# A minibinder against a cyanobacterial protein tyrosine phosphatase

The target was a protein tyrosine phosphatase from Cyanophyceae: MQKILFLCTGNYYRSRFSEYLFNDLASKKGIKWQADSRGLNVDPKSGNVGAISSEVLKTLASLGLQIDSVSLREPMQVKQTDLENATEIIAVDEVAHRPLMQSKFPEWVDKVEYWGVKDLDEHPDQPPLLQLQNNIHLLLEKLD

The starting binder had 63 residues: QRYLFLSFDMIMYTLRWYIKRGKFEPFFEFAEEADEEAEFTDEERAEFDAILEEGRAAYEAAQ

Here is the predicted structure of the unmutated complex.
Amino acid sequence: MQKILFLCTGNYYRSRFSEYLFNDLASKKGIKWQADSRGLNVDPKSGNVGAISSEVLKTLASLGLQIDSVSLREPMQVKQTDLENATEIIAVDEVAHRPLMQSKFPEWVDKVEYWGVKDLDEHPDQPPLLQLQNNIHLLLEKLD
Amino acid sequence: QRYLFLSFDMIMYTLRWYIKRGKFEPFFEFAEEADEEAEFTDEERAEFDAILEEGRAAYEAAQ
């Protein structure tokens, strides 16, 4: 079982959607990879409501994923051991995440794959969850 | 690469997302692409056509 780690800033929206969608599709396709997710800068004062974005939960449900709300964890800050244990590491927005990687984990900056999926407050041109869905399908084709 | 896999629910989510933000050029472009690639049930077709009309009305109101 190979491990992939999805990173975004807060581990509330983009990386949580990516983790759950990847695991569902990989399982259904028999692809021997498992995802986890972390945040590069988890902020307790973010104003986020609940452990995970309600938009993420609703979108996953519409895609046929069953998420056990009793086991939903809070956002988690990435640690070096998370990076060391991952086979592949993906940060969902290079513009925001390469500087954070450089600051916090400089030896890892060039060992991460970077995407271009902006957060909602950065005025993305397309829905972030649509972009992530497309990227995850392409990723799974590559990993198979 | 184009959108490789779209469910009806993701199509409608995306169209509503564009209307809410006033992004009408991408709304119509995405709707055209979805119409070409998707096979809708009769009920889905009716919902899709309704949101297209909603988008047109919102676009006209924003002029």

The site comprised two helical stretches of the target, E55 to L63 and P128 to E141, and the loop from P124 to P127. The binder met it with its N-terminal loop and first helix. All structures and binding effects described here were computed, not measured. Each variant was built on and compared with the reference, the best design up to that point.

## The N-terminal loop and first helix

The first variant was Y3H + M10Y. Binder Y3, in the loop, had hydrogen-bonded to target Q126 and touched L130, while M10, in helix 1, lay against target L63 and L130. Following these changes, the binder was predicted to bind far more weakly. It could not be placed reliably on the target. Tyrosine may have been too bulky between the leucines, but either change could have been responsible.

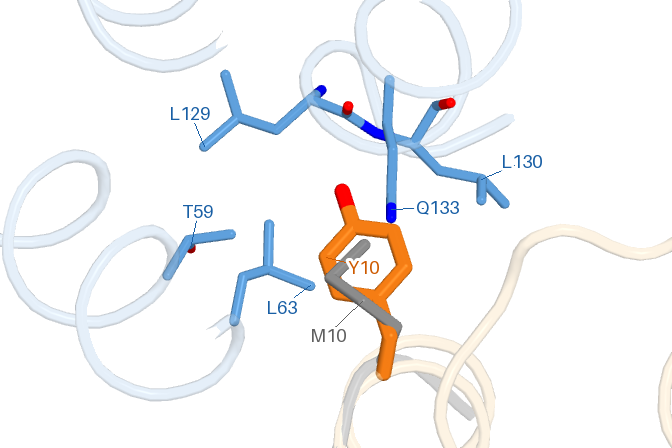
M10Y, with the old side chain gray, the new one orange and target T59, L63, L129, L130 and Q133 blue. Dashes in these pictures mark polar contacts in a single prediction; the discussion ignores those that don't recur across predictions.

D9P replaced an aspartate early in helix 1 that rested against target S62. This variant showed greatly improved predicted binding and became the reference. Proline reached both S62 and L63, and binder F5 gained contact with target L138. The nonpolar ring probably suited the leucine better than a carboxylate did, and may have stiffened the start of the helix.

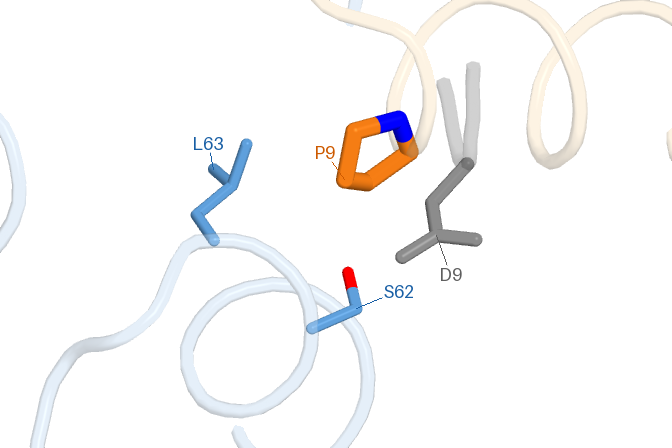
D9P beside target S62 and L63.

P9G removed that ring from target S62 and L63. Swapped into the reference, it severely impaired modelled binding. Glycine only grazed S62, and binder F5 lost target L138, suggesting that proline's bulk, rigidity or both had mattered.

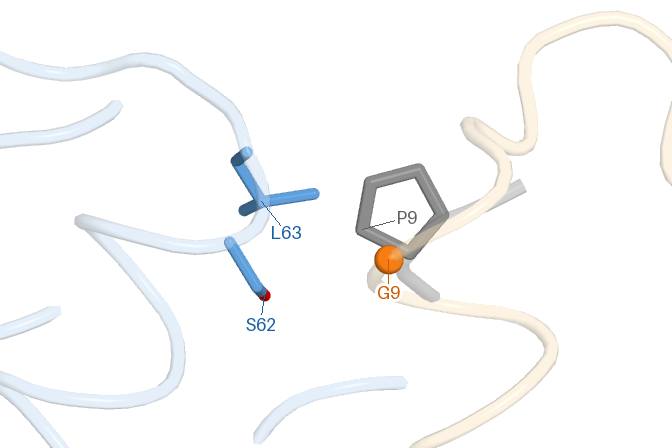
P9G beside target S62 and L63.

F5L + Y13L + R21K spanned the loop and helix 1. Binder F5 had lain against target H137, L138 and E141; Y13 had hydrogen-bonded to target E55 and touched P127 and L129; R21 had just brushed target L120. Following the three changes, computed binding was much weaker. No dependable bound arrangement emerged. Losing two aromatic rings seemed the likeliest cause, though their effects could not be separated.

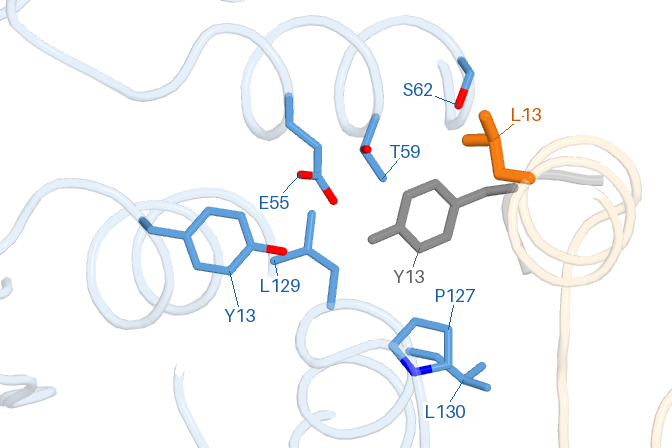
Binder Y13L near target E55, T59, P127 and L129.

P9S put a small polar residue where proline met target S62 and L63. The variant showed reduced predicted binding, so proline stayed. Serine hydrogen-bonded to the S62 backbone but missed L63, and the new bond apparently did not make up for the ring.

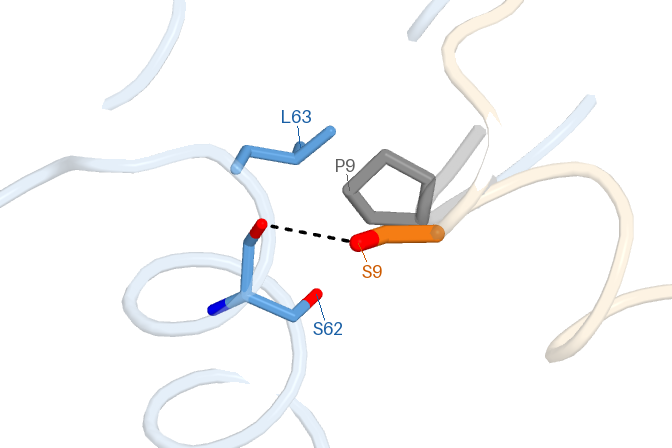
P9S beside target S62 and L63.

L4P + D42E altered the binder's loop and helix 3, at positions with no lasting target contact in the reference. Together they boosted modelled binding and were carried forward. Neither new residue settled against the target, so contacts did not explain the gain.

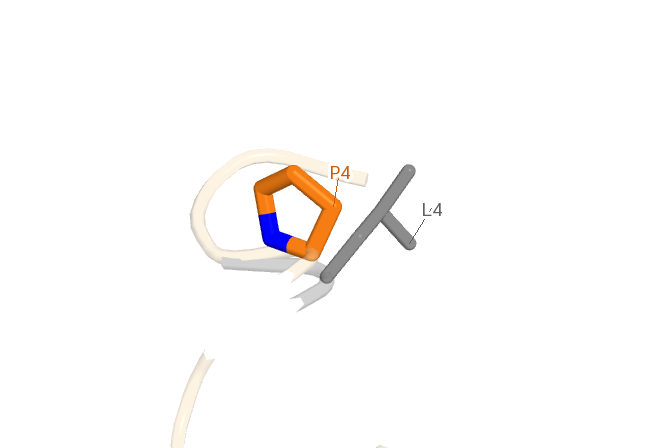
L4P, with no target residue close enough to draw.

## Around the target's P127 loop

T14I enlarged a helix 1 threonine that sat against target P127. Following this change, the binder was expected to bind far more weakly. Its position on the target became uncertain. Both residues are beta-branched, so the trouble probably lay in the extra bulk or the missing hydroxyl.

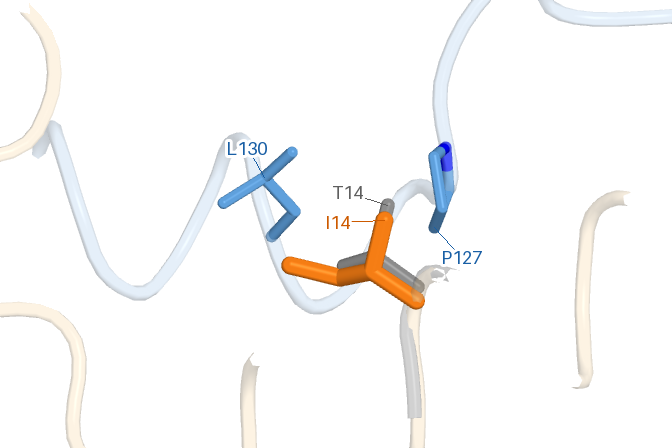
T14I near target P127 and L130.

One turn along, W17Y replaced an indole that covered target P124, Q126, P127 and P128. The variant showed reduced computed binding. Tyrosine hydrogen-bonded to the P124 backbone but lay against P127 alone. Binder Y18 and K23 gained hydrogen bonds to the backbone of target D125 and H123, respectively, and K23 formed a salt bridge with D125. Broad coverage of this proline-rich surface seemed worth more than those polar links.

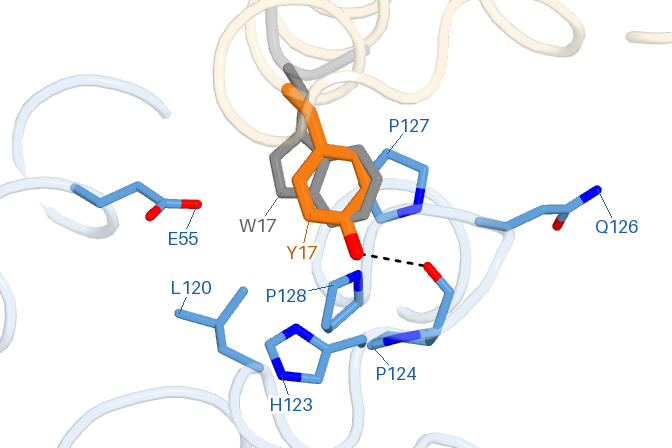
W17Y among target L120, P124, Q126, P127 and P128.

Y18S shortened the neighbouring binder residue, which also leaned on target P127. In the reference background it left predicted binding about the same, and it was not kept. Serine made no persistent contact, and binder W17 lost target P128. However, binder Y3 reached target N134, and K23 again engaged target H123 and D125, perhaps compensating.

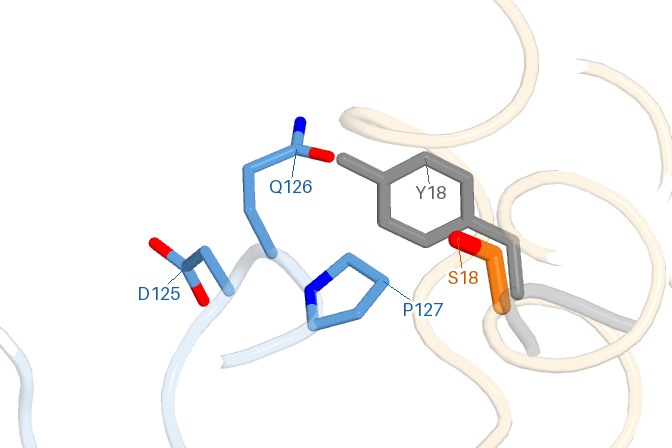
Y18S near target D125, Q126 and P127.

## The flanks of the interface

F5Q changed the loop phenylalanine that lay along target H137, L138 and E141 and hydrogen-bonded through its backbone to Q133. Following F5Q, modelled binding was far weaker. Glutamine retained only H137, although binder Q1 and Y3 gained hydrogen bonds to target Q126. A flexible amide was probably a poor substitute for a flat hydrophobic ring on this helix.

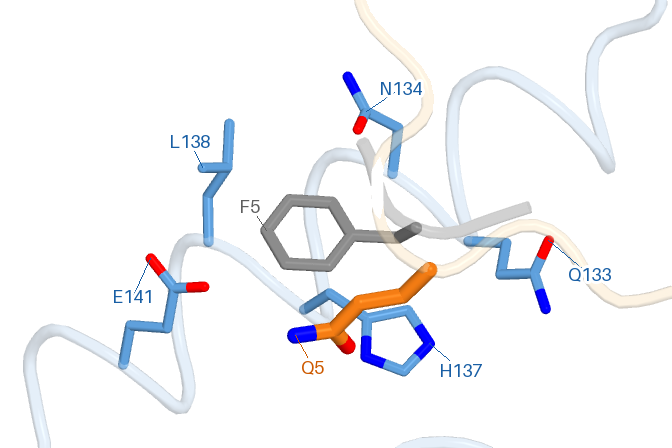
F5Q against target Q133, N134, H137, L138 and E141.

R2K + P26N + A38F altered two binder loop positions and P26 in helix 2, none in sustained contact with the target. The variant showed improved predicted binding and became the reference. N26 hydrogen-bonded to the backbone of target D125, while K2 and F38 made no regular contact. That bond may have helped, but no single change could be credited.

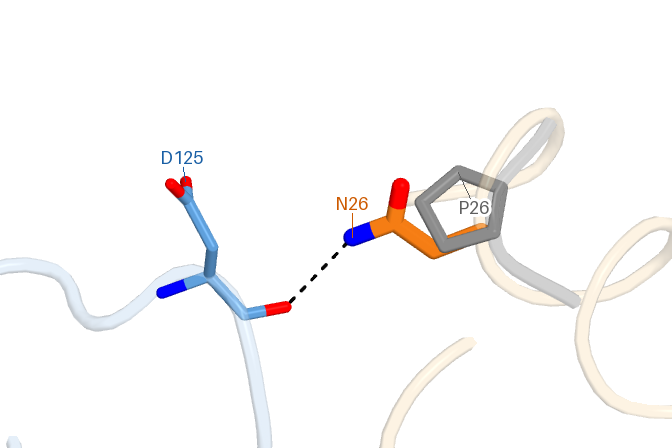
P26N beside target D125.

Binder Y13L, now on its own, replaced the helix 1 tyrosine that bonded to target E55 and touched P127 and L129. Swapped into the reference, it impaired computed binding. Leucine met target T59 instead, and binder P9 lost target L63, although Y3 gained target Q126 and L130. Tyrosine's length and hydroxyl were probably what let it bridge the two sides of the site.

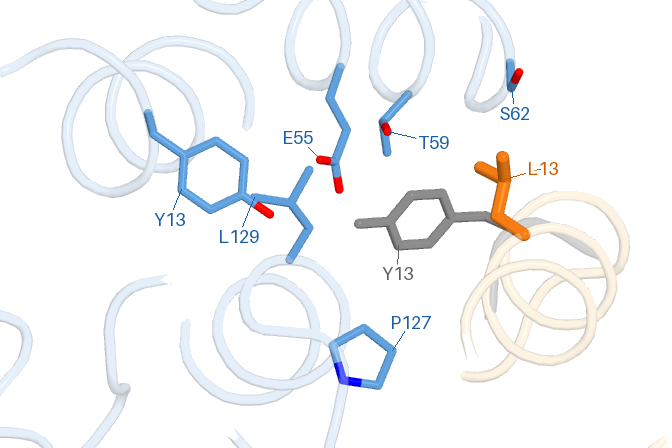
Binder Y13L among target E55, T59, S62, P127 and L129.

Y13I + R21Y + N26D changed the same tyrosine, the arginine skimming target L120 and the asparagine bonded to target D125. Following these changes, the binder was predicted to bind more weakly. Isoleucine, like leucine, reached only target T59, while Y21 and D26 scarcely met their respective partners. Binder P9 lost target L63, and W17 lost target L120 and P128. The resemblance to Y13L suggested that position 13 contributed.

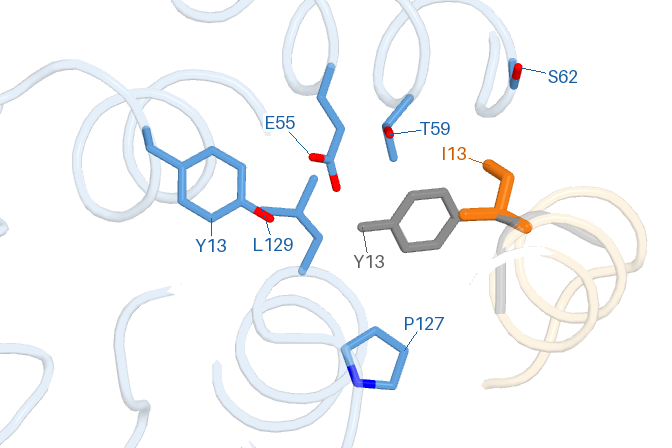
Binder Y13I among target E55, T59, S62, P127 and L129.

K20E + N26P + E37D restored proline where asparagine bonded to target D125, and changed residues in helices 1 and 2 that lacked stable target contacts. The variant showed essentially unchanged modelled binding, and the reference stood. None of the new residues engaged the target, so the D125 bond appeared dispensable, at least in this combination.

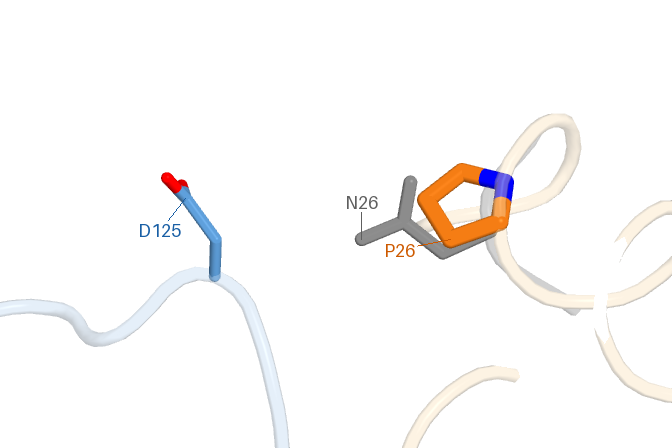
N26P beside target D125.

## Along the target helix bearing Q133

Y3Q + F5M + Y13N replaced three binder aromatics. Y3 had lightly touched target Q126, L130 and N134, F5 had held the patch around target H137, and Y13 had spanned target E55, P127 and L129. Introduced into the reference, the changes sharply impaired predicted binding. No convincing complex resulted, plausibly reflecting the sensitivities already seen separately at positions 5 and 13.

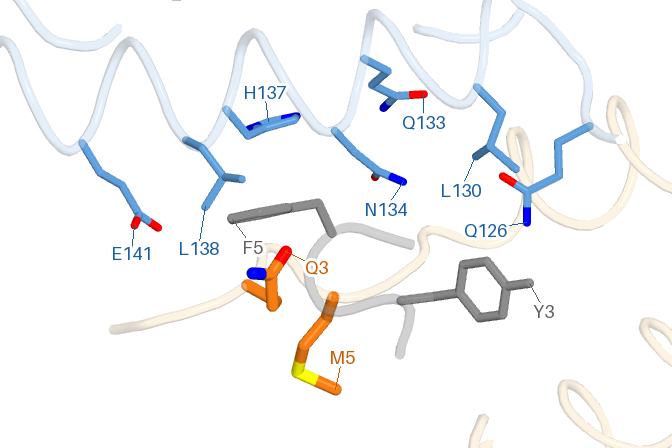
F5M and Y3Q near target Q126, L130, Q133, N134, H137, L138 and E141.

M10Q exchanged the methionine nestled against target L63, L130 and Q133 for a polar residue of similar length. Following it, the binder was expected to bind far more weakly. Again it had no trustworthy placement. Burying an amide between leucines was probably costly, and the earlier variant containing M10Y was consistent with a need for a slim, nonpolar side chain.

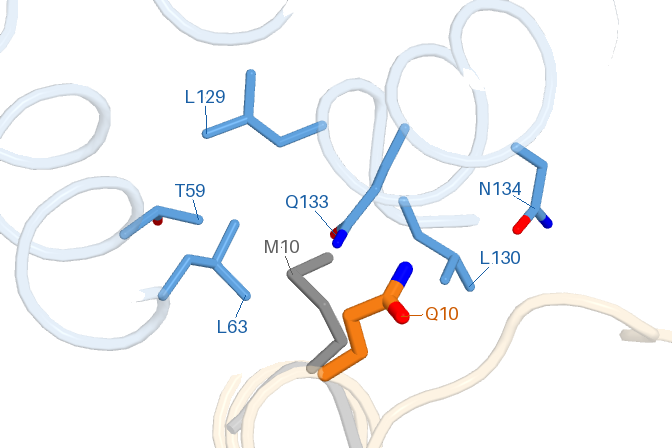
M10Q among target T59, L63, L129, L130, Q133 and N134.

## The whole interface

The best design carried R2K + L4P + D9P + P26N + A38F + D42E. It was predicted to bind far better than the start, with a confidently modelled interface.

Its sequence was: QKYPFLSFPMIMYTLRWYIKRGKFENFFEFAEEADEEFEFTEEERAEFDAILEEGRAAYEAAQ

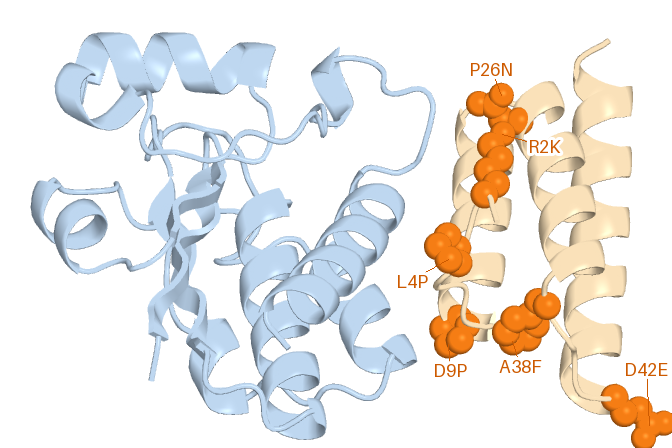
The final complex, with the target pale blue, the binder pale orange and side chains that differ from the start as orange spheres.

The predictions favored a largely nonpolar, aromatic binder face. It had phenylalanine at 5 against target H137 and L138, proline at 9 on target S62 and L63, and methionine at 10 between target L63 and L130. Further along, they favored tyrosine at 13 reaching target E55, a compact threonine at 14 against target P127, and tryptophan at 17 across the target's proline-rich loop. Binder positions 18 and 26 appeared more tolerant.

They disfavored smaller replacements for the aromatics at 5, 13 and 17, isoleucine at 14, glutamine at 10, and aspartate, glycine or serine at 9. At positions 5, 9 and 17, trading close packing for new hydrogen bonds lowered predicted binding.